How can a small helical protein hold on to a surface where greasy side chains lie among charged groups and exposed backbone? It has to cover the nonpolar parts while giving partners to the polar groups it takes out of water. That is the problem posed by this site on a bacterial rhodanese-like domain-containing protein.

The target sequence is: MNFVKNLTLSQVNSMIETLIQEMNLDQVYQAFQTPPENTVFLDIRRPEEWAEGVIPGAETIRLNNLNQVLEKLDKSKTYIVICRSGFRSEIACQEMAEAGFKNLFNFADGMLAWYEKGYPTAQVNT

The starting binder, with 66 residues in three helices, is: SLREMMEELAEFLENDKEARELFEELVRYLRAAAAARGAGDKEAMKKAEEKAQELLDKLIENYLNQ

All structures and binding outcomes here are a model's predictions, and none comes from an experiment. Each mutant of the binder is compared with its parent, the best design up to that point.

## Ala52 in helix 3

Binder Ala52 rests against target Leu9. What happens when A52R puts a long, charged side chain there?

The mutant is predicted to bind far worse and is dropped. The model finds no reliable placement for it, perhaps because arginine is too large and polar for a spot beside leucine.

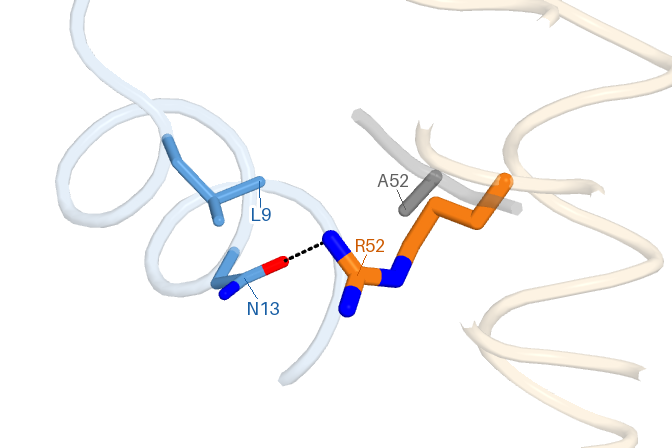
A52R is shown with the old side chain in gray, the new one in orange, and target Leu9 and Asn13 in blue. The close-ups each come from a single predicted structure, whose polar contacts are dashed; only those that persist from model to model count as bonds in the text.

## Gln53 in helix 3

Binder Gln53 also lies against target Leu9. How does the aromatic ring of Q53W suit that neighbor?

Predicted binding is much worse, so the starting design remains the parent. No convincing complex forms in the model. Tryptophan can pair well with leucine, but there may be no room for it here.

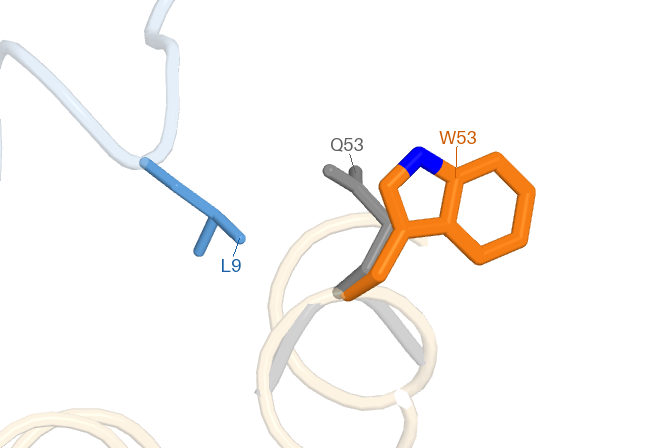
Q53W is overlaid on the parent's pose beside target Leu9.

## Positions 2, 14, 24 and 63

Binder Leu2 touches target Met15, while binder Glu24 has no steady partner. Binder Glu14 forms a salt bridge with target Arg88 and a backbone hydrogen bond with target Arg84. Binder Tyr63 lies against target Met1, Val4 and Lys5 and hydrogen-bonds to the Met1 backbone. What does L2M+E14D+E24H+Y63F do?

This mutant is predicted to bind far better and becomes the parent. Its Asp14 keeps the salt bridge, touches target Arg84 and adds a hydrogen bond to target Ser85. Binder Met2 meets target Gln11, binder His24 grazes target Glu22, and binder Phe63 rests on target Val4. Elsewhere, binder Glu8 gains a hydrogen bond to the Val4 backbone, and binder Arg3 loses one to the backbone of target Leu63. The shorter acid plausibly fits its polar surroundings well, but no single mutation can be credited.

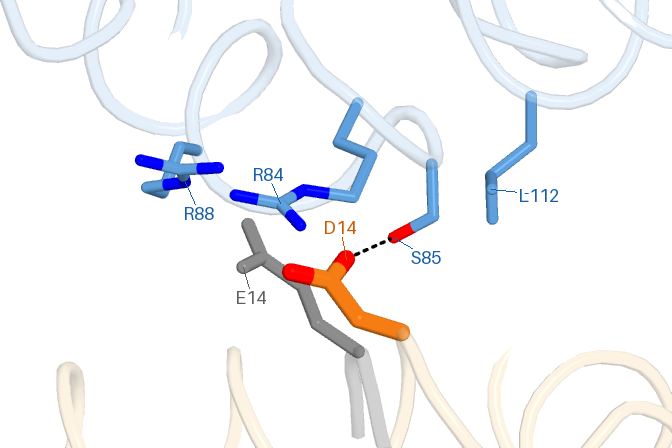
E14D is shown with target Arg84, Ser85, Arg88 and Leu112.

## Phe23 in helix 2

Binder Phe23 spans target Val12 and Phe87. What follows when F23A trims it to a methyl group?

The model predicts far worse binding, and phenylalanine stays. Binder Ala23 still reaches target Phe87 but not Val12, and helix 1 loses contacts too. The ring probably fills the space between two hydrophobic parts of the target and steadies the wider interface.

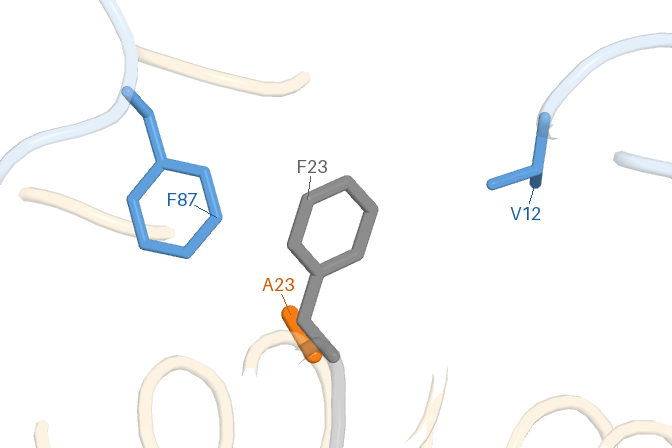
F23A appears with target Val12 and Phe87.

## Positions 5, 8, 14 and 27

Binder Met5 sits among target Phe3, Leu7, Gln11 and Met15, and binder Glu8 hydrogen-bonds to the backbone of target Phe3 and Val4. Binder Asp14 pairs with target Arg88, and binder Val27 touches target Ile16. How does M5L+E8V+D14K+V27R fare?

It is predicted to bind much worse and is set aside, with no dependable structure to inspect. Valine cannot make glutamate's hydrogen bonds, lysine would face a positive charge, and arginine would replace a nonpolar contact. Any of these could contribute.

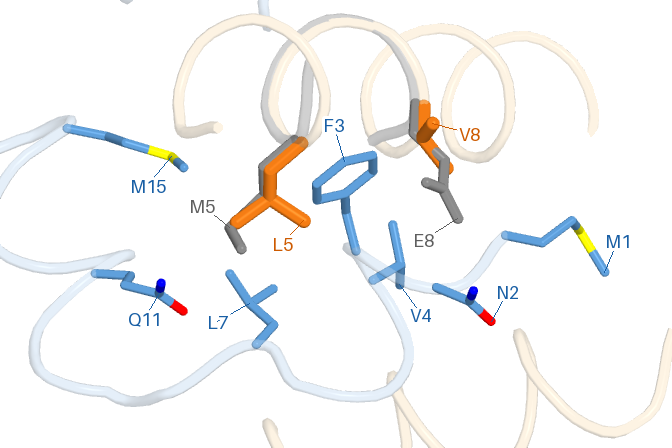
M5L and E8V are overlaid on the parent's pose near target Phe3, Val4, Leu7 and Met15.

## Glu8 in helix 1

Besides bonding to their backbone, binder Glu8 nestles against target Phe3 and Val4. What is the effect of E8T, which offers a short polar side chain?

Binding is predicted to be far worse, and the parent is kept. Binder Thr8 only brushes target Met1, Phe3 and Val4, and the hydrogen bonds are gone. Glutamate's reach and its carboxylate, a good acceptor for backbone NH groups, are the likely missing features.

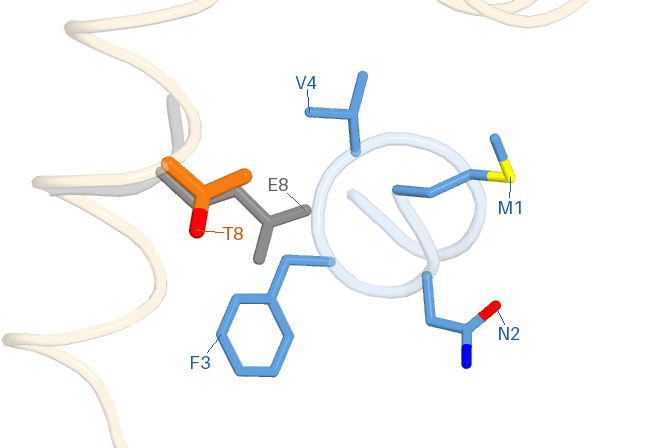
E8T is shown beside target Met1, Asn2, Phe3 and Val4.

## Arg31 in helix 2

Binder Arg31 forms a salt bridge with target Glu90, hydrogen-bonds to the backbone of target Thr18 and leans on target Leu19. What changes with the smaller, neutral amide of R31N?

This mutant is predicted to bind far worse and goes no further. Binder Asn31 keeps the leucine contact but neither polar interaction, which suggests that the position needs arginine's length, its charge or both.

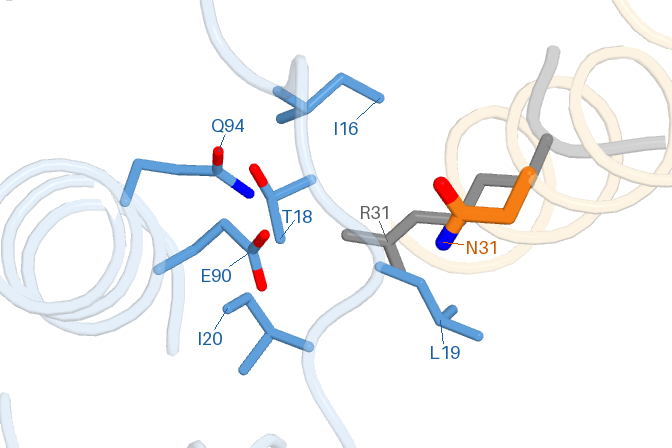
R31N is drawn among target Ile16, Thr18, Leu19 and Glu90.

## Glu7 in helix 1

Binder Glu7 has no consistent contact with the target. What comes of removing its charge with E7Q?

The prediction is for much worse binding, so glutamate is retained. Binder Gln7 skims target Leu63 and Asn64. Farther away, binder Met5 loses target Met15, binder Arg31 loses target Thr18 and Leu19, and binder Arg20 nears the like-charged target Arg84. The contacts at position 7 itself do not explain the result.

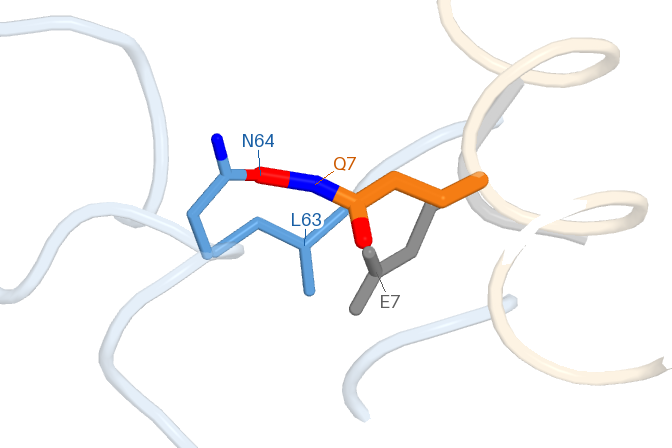
E7Q is shown near target Leu63 and Asn64, with the parent overlaid on the mutant's pose.

## His24 in helix 2

Binder His24 makes only glancing contact with target Glu22. How does H24K, with its flexible, positive side chain, compare?

The mutant is predicted to bind better and takes over as the parent. Binder Lys24 just grazes target Ala108 and forms no salt bridge, so direct contacts offer little explanation. Longer-range attraction to the target's acidic residues is one possibility.

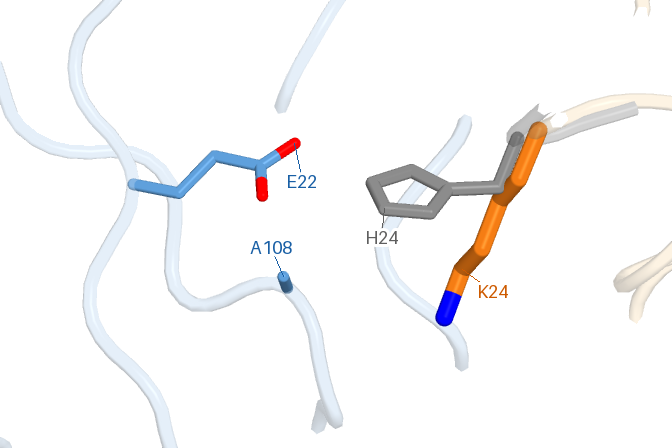
H24K appears with target Glu22 and Ala108.

## Positions 5, 9, 23 and 27

In this parent, binder Met5 touches target Phe3, Val4 and Leu7, and binder Leu9 touches target Val4, Met15 and Phe87. Binder Phe23 spans target Val12 and Phe87, while binder Val27 meets target Ile16. Where does M5Q+L9I+F23G+V27L lead?

It leads to worse predicted binding and is not kept. The binder shifts: its Gln5 touches target Phe3, its Ile9 meets target Phe3 and Leu7, and its Leu27 moves onto target Phe87, which its Gly23 hardly reaches. New salt bridges to target Glu95 and Arg46 apparently do not compensate. Losing the ring is a likely cause, given F23A, though the other mutations may matter too.

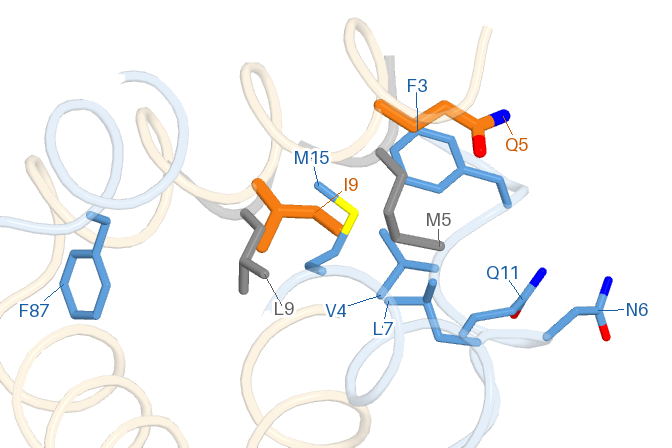
L9I and M5Q are shown with target Phe3, Val4, Leu7, Met15 and Phe87.

## Positions 8, 14, 27 and 56

Binder Glu8 bonds to the target's N-terminal backbone, and binder Asp14 pairs with target Arg88. Binder Val27 touches target Ile16, and binder Leu56 lies along target Leu7, Thr8 and Leu9. What does E8L+D14K+V27R+L56F make of these contacts?

Far worse binding is predicted, and the parent stands. The model cannot place the mutant with confidence. Removing both acids plausibly costs their polar interactions, but this cannot be separated from the added bulk at the other positions.

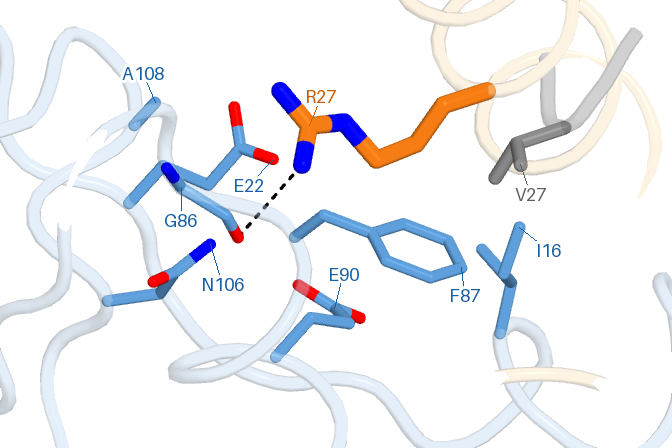
V27R is drawn with target Ile16, Glu22, Phe87 and Glu90.

## An aromatic ring at position 8

The parent's Glu8 lies against target Asn2, Phe3 and Val4, bonding to the backbone of the latter two. How does E8Y, which brings a ring and a hydroxyl, behave here?

It is predicted to bind much worse and is discarded. Binder Tyr8 touches target Phe3 without making the backbone hydrogen bonds. Since small threonine and large tyrosine both lose them, the carboxylate seems to matter more than size.

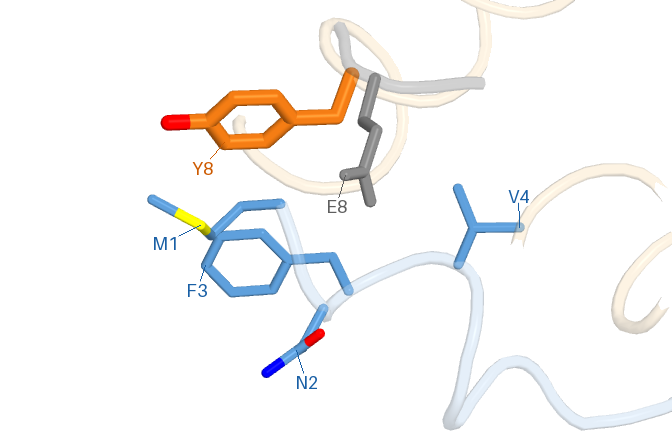
E8Y appears beside target Met1, Asn2, Phe3 and Val4.

## Positions 2, 3, 14 and 31

Binder Met2 touches target Gln11, and binder Arg3 hydrogen-bonds to target Asn64. Binder Asp14 and Arg31 form salt bridges with target Arg88 and Glu90, respectively. What happens when M2E+R3E+D14K+R31K rearranges the charges?

Modelled binding is far worse, leaving the parent in place. No trustworthy arrangement emerges. Every mutant containing D14K has fared this way, consistent with repulsion from target Arg84 and Arg88, but none tests it alone.

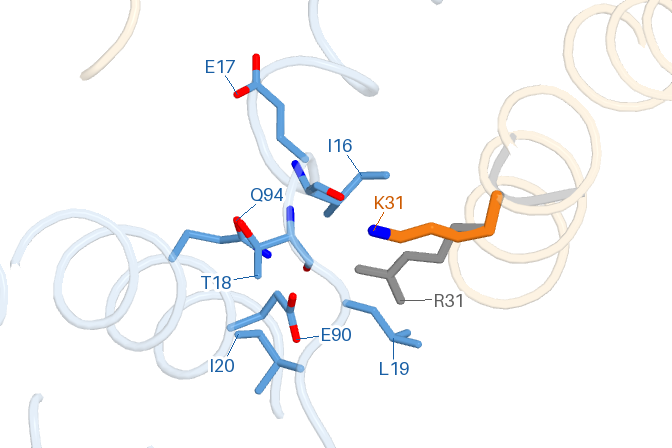
R31K is overlaid on the parent's pose near target Ile16, Thr18, Leu19 and Glu90.

## Positions 5, 14, 56 and 60

Binder Met5 and Leu56 both touch target Leu7 and its neighbors, binder Ile60 rests on target Lys5, and binder Asp14 engages target Ser85 and Arg88. How does M5R+D14E+L56I+I60F compare?

This combination is predicted to bind far worse and is dropped. Its position on the target is uncertain. Glutamate at position 14 was compatible with the starting interface, so a charge among nonpolar residues at position 5, or the reshaped side chains of helix 3, may share responsibility.

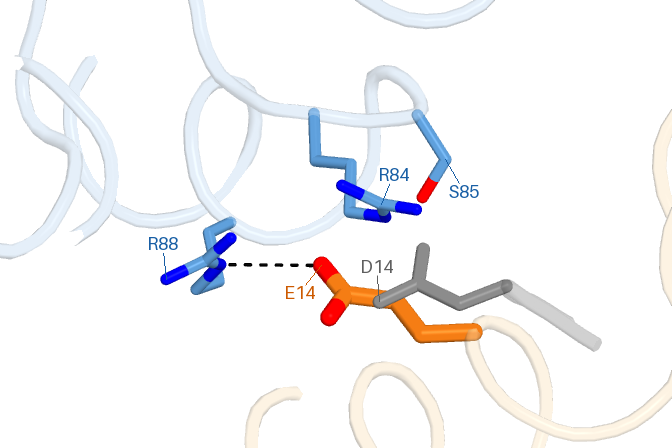
D14E is shown with target Arg84, Ser85 and Arg88.

## Met5 in helix 1

Binder Met5 lies against target Phe3, Val4 and Leu7. What does the shorter, branched side chain of M5I do?

Predicted binding is about the same, and the parent is retained. Binder Ile5 lightly touches those residues along with target Gln11 and Met15. The position appears to accept another nonpolar side chain of similar volume, even with looser packing.

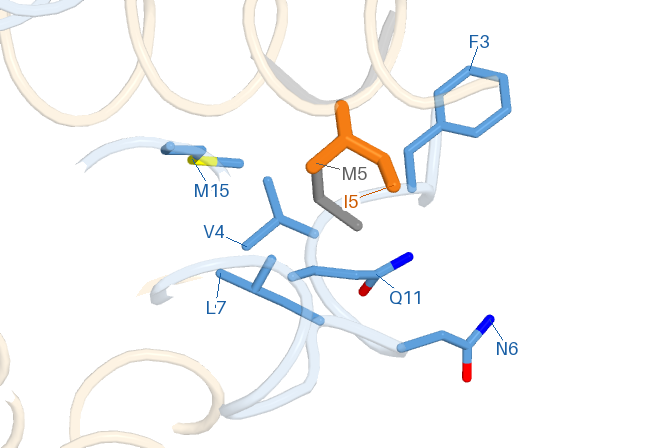
M5I is drawn among target Phe3, Val4, Leu7, Gln11 and Met15.

## Asp14 in helix 1

Binder Asp14 touches target Arg84, hydrogen-bonds to target Ser85 and pairs with target Arg88, but also sits near the like-charged target Glu49. What is the balance when D14N keeps the shape and removes the charge?

The mutant is predicted to bind far worse, so aspartate stays. Binder Asn14 preserves the contacts with target Arg84 and Ser85 but loses the salt bridge. That attraction probably outweighs any repulsion from target Glu49.

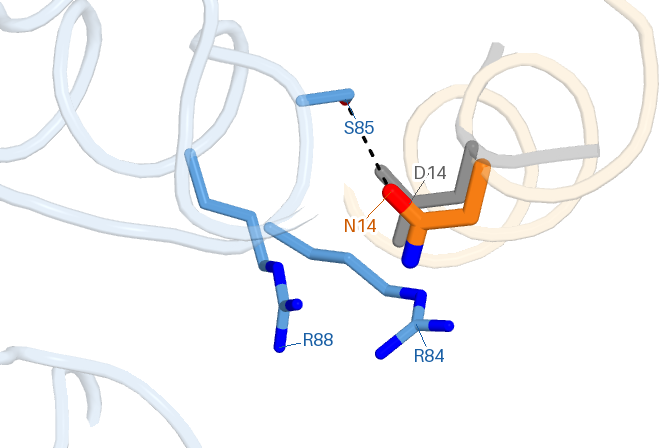
D14N appears with target Arg84, Ser85 and Arg88.

## The design and its interface

The best design overall carries L2M+E14D+E24K+Y63F and is predicted to bind far better than the start.

Its sequence is: SMREMMEELAEFLDNDKEARELFKELVRYLRAAAAARGAGDKEAMKKAEEKAQELLDKLIENFLNQ

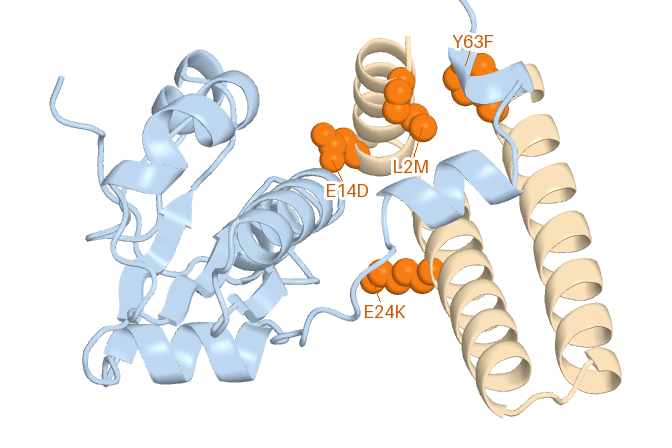
The whole complex shows the target in pale blue and the binder in pale orange, with side chains that differ from the start as orange spheres.

The predictions favor a hydrophobic center flanked by specific polar contacts. In the center, binder position 23 calls for a large nonpolar side chain such as phenylalanine to span target Val12 and Phe87. Binder Met6, Leu9, Leu13, Leu26, Val27, Leu30 and Leu56 extend that surface, although none is tested alone. Around it, the model prefers binder Glu8 against the backbone of target Phe3 and Val4, binder Asp14 against target Ser85 and Arg88, and binder Arg31 against target Glu90 and the nearby loop backbone.

Elsewhere on the binder, methionine and isoleucine do about equally well at position 5, lysine is favored over histidine at 24, and glutamate over glutamine at 7, the latter two for unclear reasons. The predictions argue against neutralizing the three charged anchors, shrinking the central ring, or placing arginine at 52 or tryptophan at 53, where helix 3 meets target Leu9.